The binder covers a largely helical face of a PilT domain protein from Nitrospirota, where an aromatic and aliphatic patch is bordered by charged side chains and loops. All structures and binding changes described here are computed predictions, not measurements.

Target sequence: MLFVFVDTSALVAFFDKSDNHHLEAIAKMKVIKQQKIKLLMSDYIFDETVTMVLAKVGHKIAVEVGESILNQHIIKIVSLSDAIKRRAWEYFKRHNDKIYSFTDCTSFVLMEEKGISYYFSFDDDFKRAGFIDIYRRYL

Starting binder: EEKSESEKDLAARAKALMKEIEKLIKKLKEAMKKNGGEGSKEVKKLIKELKNLIIVLMFIIFLLNWDKN

The binder has 69 residues and two helices. Its second helix lies across target F14, F15, M29, I61 and I74, while its first runs past target E64, E67 and N71.

## Design 1: D9I and W66Y

In the starting binder, D9 touches target N71, and W66 lies against target M29, I32, K33 and I74. With D9I and W66Y, the predicted association improves, and both are carried forward. I9 still touches N71, while Y66 leaves M29 and hydrogen-bonds to the backbone of target K36 and I37. Tyrosine may suit this loop by combining packing with polar anchoring, although neither substitution is isolated.

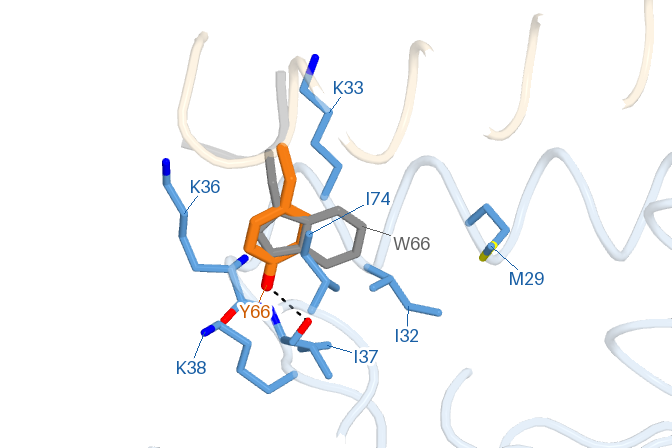
W66Y, with the old side chain gray and the new orange, among target residues in blue, including I32, K36 and I37. Each close-up shows one of several predicted models, with close polar atoms joined by dashes; the discussion ignores those that don't recur across predictions.

## Design 2: K68I and N69S

At the binder's tail, K68 grazes target K33, and N69 grazes target K33 and K36. K68I and N69S make the modelled binder stick less tightly, so the current lead stands. Both replacements remain peripheral, and hydrogen bonds from Y66 to target K36 and D67 to target H73 disappear, suggesting that the tail helps position its neighbors.

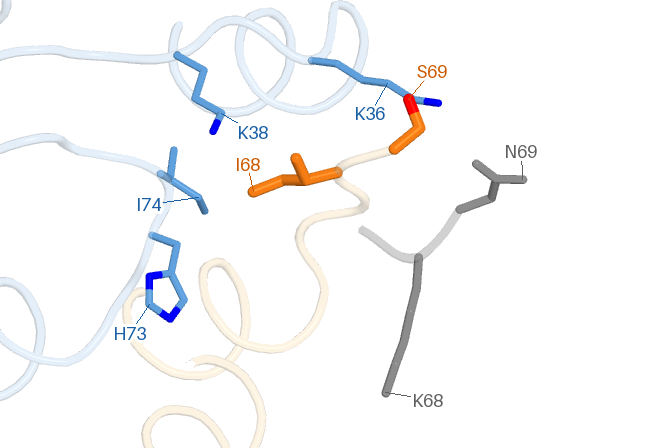
K68I and N69S near target K36, K38, H73 and I74, with the old binder overlaid on the new pose.

## Design 3: S6Q and F62W

Binder S6, in the first helix, touches target N71; F62, in the second, meets target M29 and K33. Placed in the current lead, S6Q and F62W are strongly favorable to predicted binding, and both are kept. Q6 also reaches target Q72, while W62 adds target I74 and a hydrogen bond to the M29 backbone. The indole offers a broader surface and a donor that phenylalanine lacks, though glutamine's reach may also contribute.

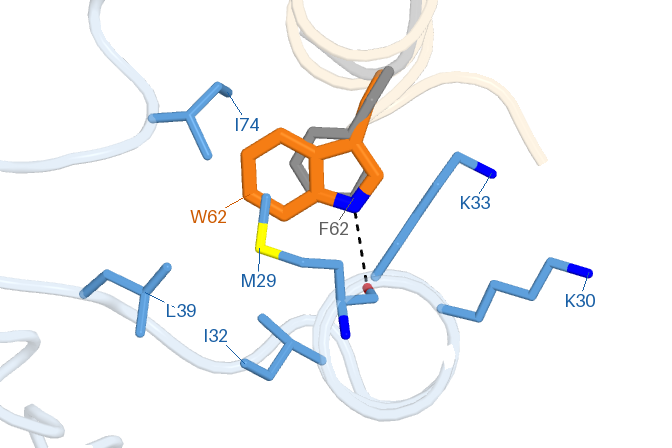
F62W among target M29, K33, L39 and I74.

## Design 4: E7R and I60L

Binder E7 and I60 only skim target H73 and S68, respectively. With E7R and I60L applied, predicted binding is reduced, and neither is retained. R7 finds no steady partner and L60 still skims S68, so these contacts do not explain the decline.

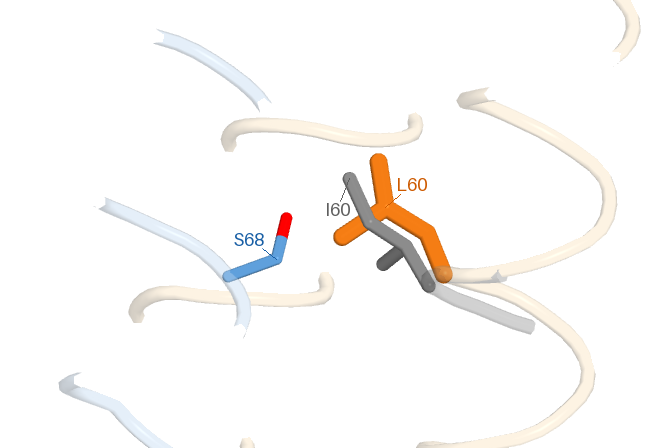
I60L beside target S68.

## Design 5: Q6N and L53R

Binder Q6 rests on target N71 and Q72, while L53 brushes target K60 and I61. Q6N with L53R amounts to a predicted downgrade and is discarded. Both positions keep their partners; arginine may be unwelcome near the positive K60, or asparagine may fit less well.

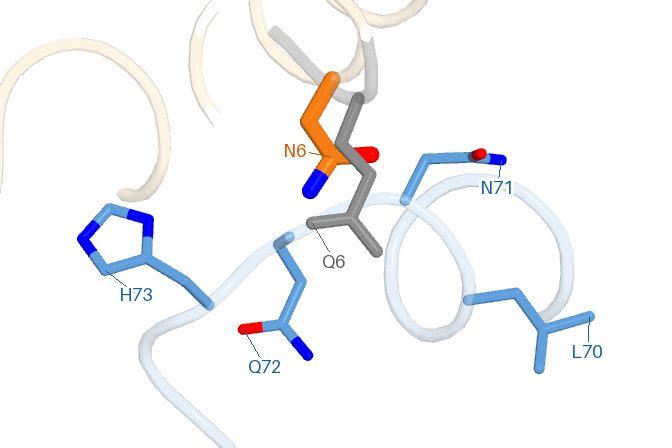
Q6N beside target N71 and Q72.

## Design 6: L10Y and N52H

Binder L10 contacts target S68 and N71, and N52 contacts target V57 and I61. The L10Y/N52H variant loses much of its predicted affinity and is dropped. Y10 hydrogen-bonds to target H73 and H52 to the target K17 backbone, but binder K3 and Q6 lose their packing. The bulky tyrosine may displace the first helix, outweighing the new bonds.

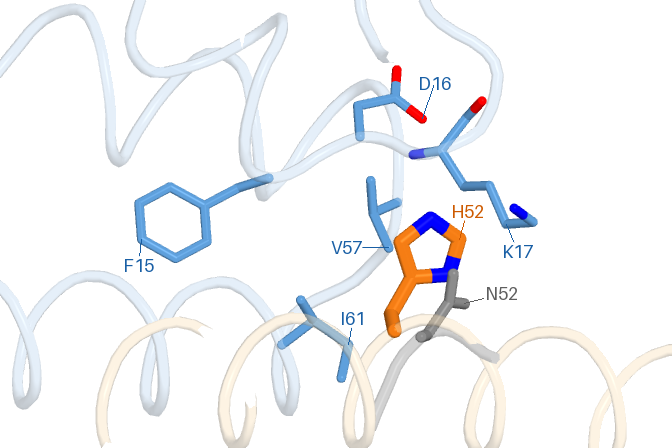
N52H among target D16, K17, V57 and I61.

## Design 7: N52I and Y66V

Binder N52 sits against target V57 and I61, while Y66 bonds to the backbone of target I32, K36 and I37. With N52I and Y66V, the computed association deteriorates sharply, and the current lead stands. No reliable pose emerges, so the loss of tyrosine's ring and hydroxyl is only a possible cause.

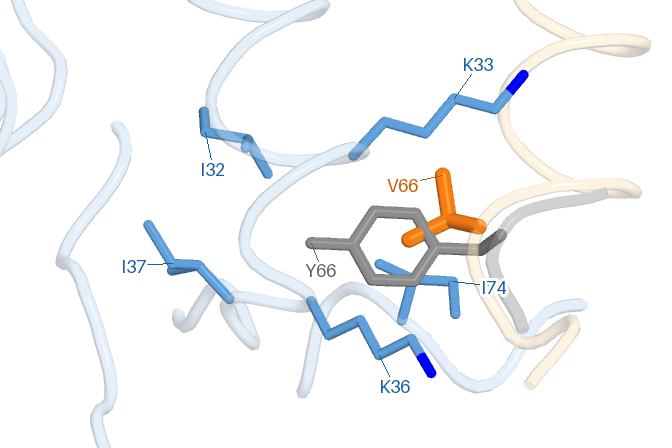
Y66V with target I32, K33, K36, I37 and I74.

## Design 8: K51D

Binder K51, in the second helix, lies against target K17, bringing like charges together. Put simply, K51D is predicted to make the binder stick more tightly, and it joins the current lead. D51 keeps the contact and forms a salt bridge. This lone substitution probably works by turning repulsion into attraction.

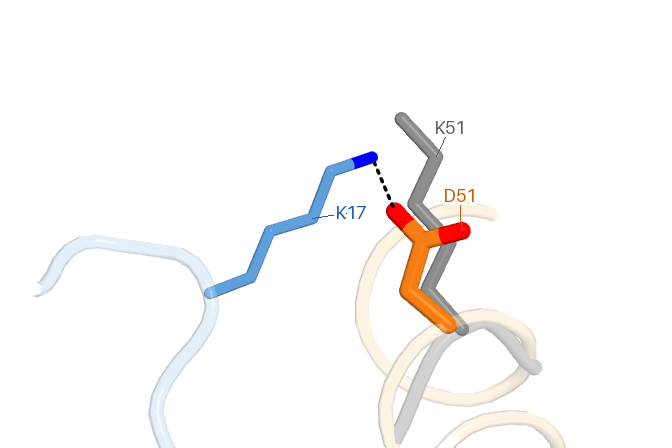
K51D beside target K17.

## Design 9: I55Q and M58E

Binder I55 nestles among target F14, F15, K17 and H22, and M58 covers target F14 and I26. I55Q and M58E appear unfavorable to modelled binding and are set aside. Q55 bonds to the F14 backbone but packs only against H22, while E58 scarcely reaches F14. Polar groups probably cover this hydrophobic patch poorly.

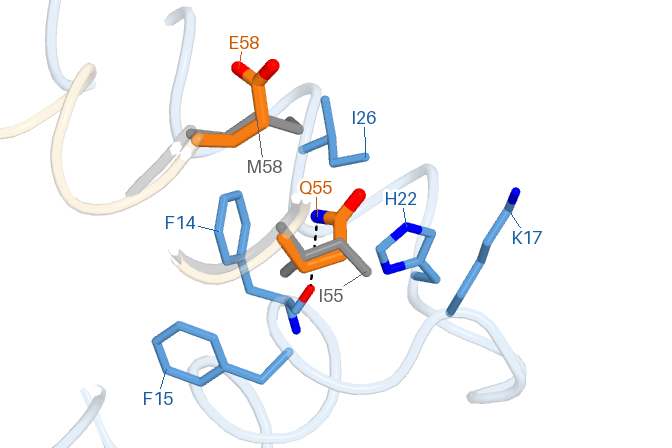
I55Q and M58E near target F14, F15, H22 and I26.

## Design 10: L63D

Binder L63 fits against target S68, Q72 and I74. With L63D applied, predicted binding is greatly reduced, so leucine stays. The complex cannot be modelled reliably, but a charge at this packing position would probably be costly to strip of water.

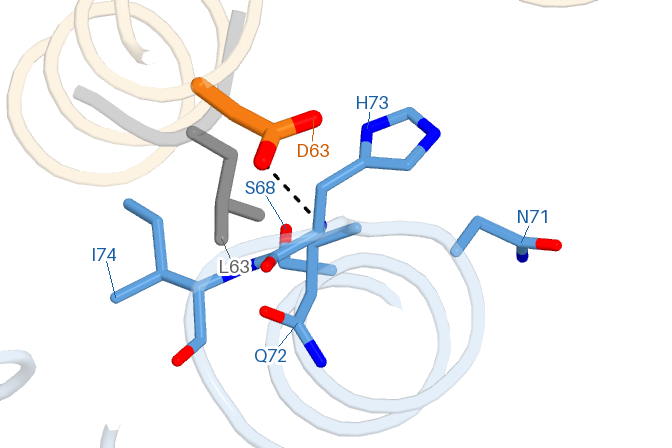
L63D with target S68, Q72 and I74.

## Design 11: G39D and N52G

Binder G39, between the helices, has no lasting target contact, whereas N52 meets target V57 and I61. Together, G39D and N52G represent a downgrade in computed binding and are not kept. D39 remains unengaged, and G52 merely grazes I61. Glycine removes packing and may weaken the helix.

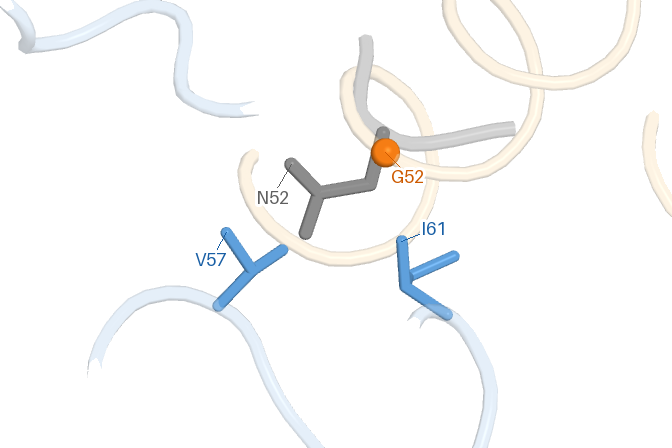
N52G beside target V57 and I61.

## Design 12: L24V and D67Y

Binder L24 has no steady target partner, and D67 hydrogen-bonds to target H73. The L24V/D67Y variant suffers a large loss of predicted affinity, leaving the current lead unchanged. Y67 keeps the bond and packs against H73 and target I74, but Y66 loses packing on target I32 and its backbone bond to target K36. A shifted tail or poorer internal packing around V24 could be responsible.

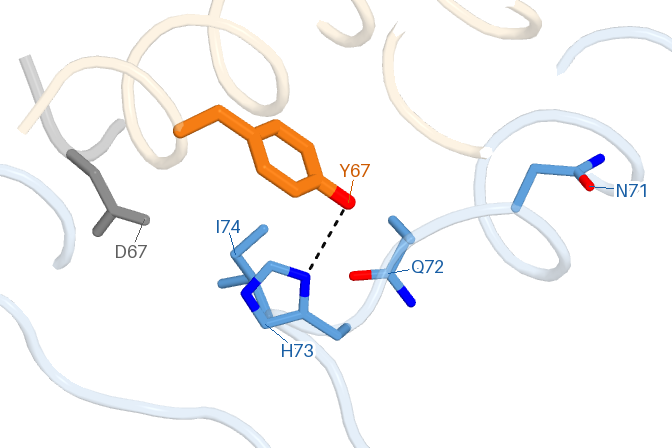
D67Y near target H73 and I74, with the old binder overlaid on the new pose.

## Design 13: K3S and W62D

Binder K3 leans on target H73, and W62 sits among target M29, K33, L39 and I74. With K3S and W62D, the predicted association deteriorates, and both are dropped. S3 hardly reaches H73, and D62 trades tryptophan's contacts for a salt bridge with K33, apparently too little compensation.

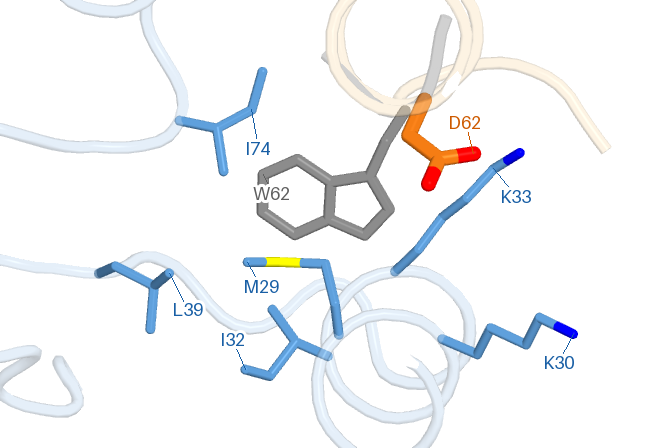
W62D among target M29, K33, L39 and I74.

## Design 14: I55F and W62S

Binder I55 covers the patch around target F14 and F15, and W62 that around target M29. I55F and W62S make the modelled binder stick far less tightly, and neither is adopted. Without a dependable pose, crowding by F55 and a gap left by S62 remain conjectures.

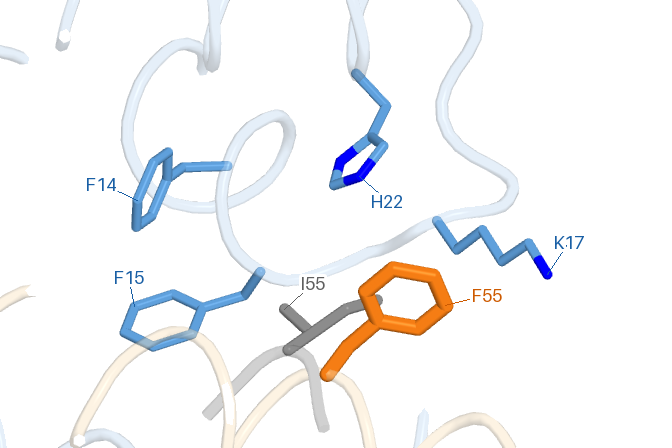
I55F with target F14, F15, K17 and H22.

## Design 15: K3R and I55L

Binder K3 touches target H73, and I55 touches target F14, F15, K17 and H22. K3R and I55L seem inconsequential for predicted binding, so the current lead is retained. R3 adds a hydrogen bond to H73, while L55 keeps only F15 and H22. Both conservative changes may be tolerated, or their effects may cancel.

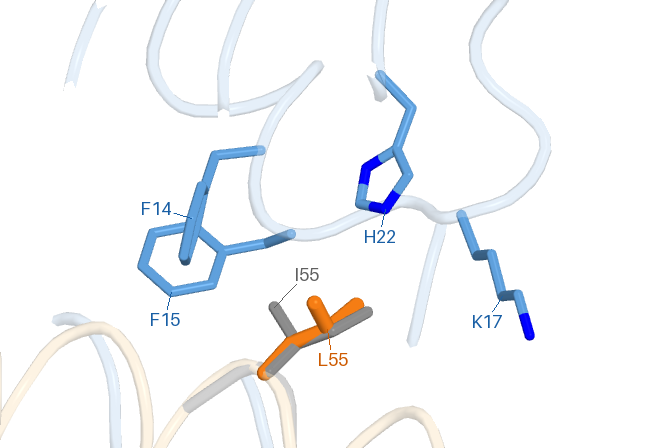
I55L among target F14, F15, K17 and H22.

## Design 16: K3R and W62E

Binder K3 again starts against target H73, and W62 packs around target M29, bonding to its backbone. With K3R and W62E applied, binding is expected to fall, and the pair is discarded. R3 keeps H73 but nears the positive target K38, while E62 forms only a salt bridge with target K33. As with aspartate, losing the indole is the likelier cause.

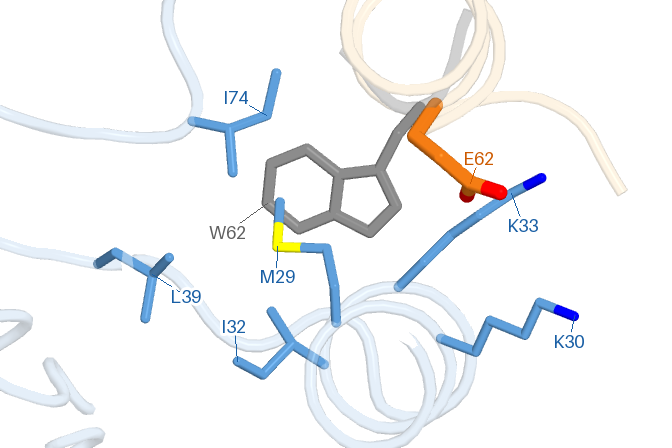
W62E among target M29, K33, L39 and I74.

## Design 17: I55Q and F59M

Binder I55 and F59 share target F14 and F15, with F59 also reaching target M29, S68 and I69. I55Q with F59M is a severe predicted downgrade and is not carried forward. Q55 touches F15 and bonds to the target K17 backbone, while M59 meets only F15 and target V65. Binder M58 also loses its packing, suggesting that the hydrophobic center loosens.

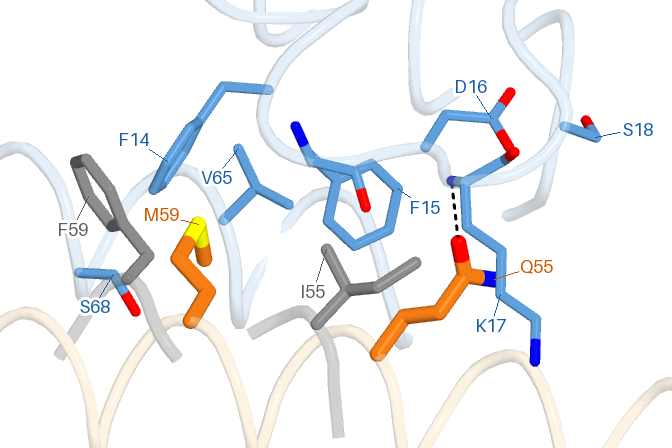
F59M and I55Q near target F14, F15, K17 and V65.

## Design 18: Q6K and D67L

Binder Q6 contacts target N71 and Q72, and D67 bonds to target H73. The Q6K/D67L variant loses a great deal of computed affinity and is dropped. K6 exchanges Q72 for H73, and L67 only brushes target I74. Leucine's side chain cannot hydrogen-bond, which may loosen the tail, though lysine could also contribute.

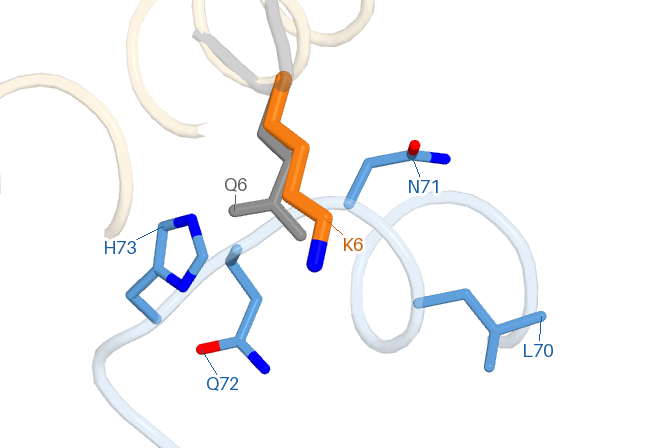
Q6K beside target N71, Q72 and H73.

## The resulting interface

Design 8 is the best overall, carrying S6Q, D9I, K51D, F62W and W66Y. Its interface is confidently modelled, and its predicted binding is far better than that of the starting binder.

Final sequence: EEKSEQEKILAARAKALMKEIEKLIKKLKEAMKKNGGEGSKEVKKLIKELDNLIIVLMFIIWLLNYDKN

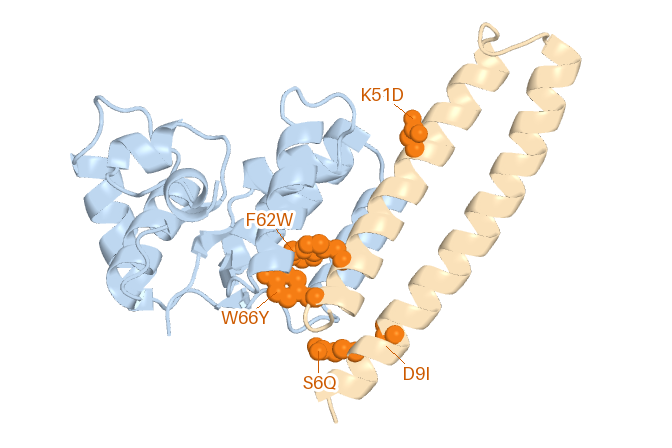
The final complex, with the target pale blue, the binder pale orange and side chains that differ from the start as orange spheres.

The predictions favor a hydrophobic face on the binder's second helix: isoleucine or perhaps leucine at 55, M58 and F59 around target F14, and L63 against target I74. Beside these, they favor aromatics that also bond to the target backbone, W62 and Y66. At the rim, they prefer aspartate at 51 opposite target K17, with Q6, L10, N52 and D67 retained, while R13 and E20 pair with target charges.

They disfavor aspartate at 63 and, on the less direct evidence of paired substitutions, polar or small replacements in the hydrophobic face and added bulk at 10 or 55. A new hydrogen bond or salt bridge seldom appears to repay the loss of central packing.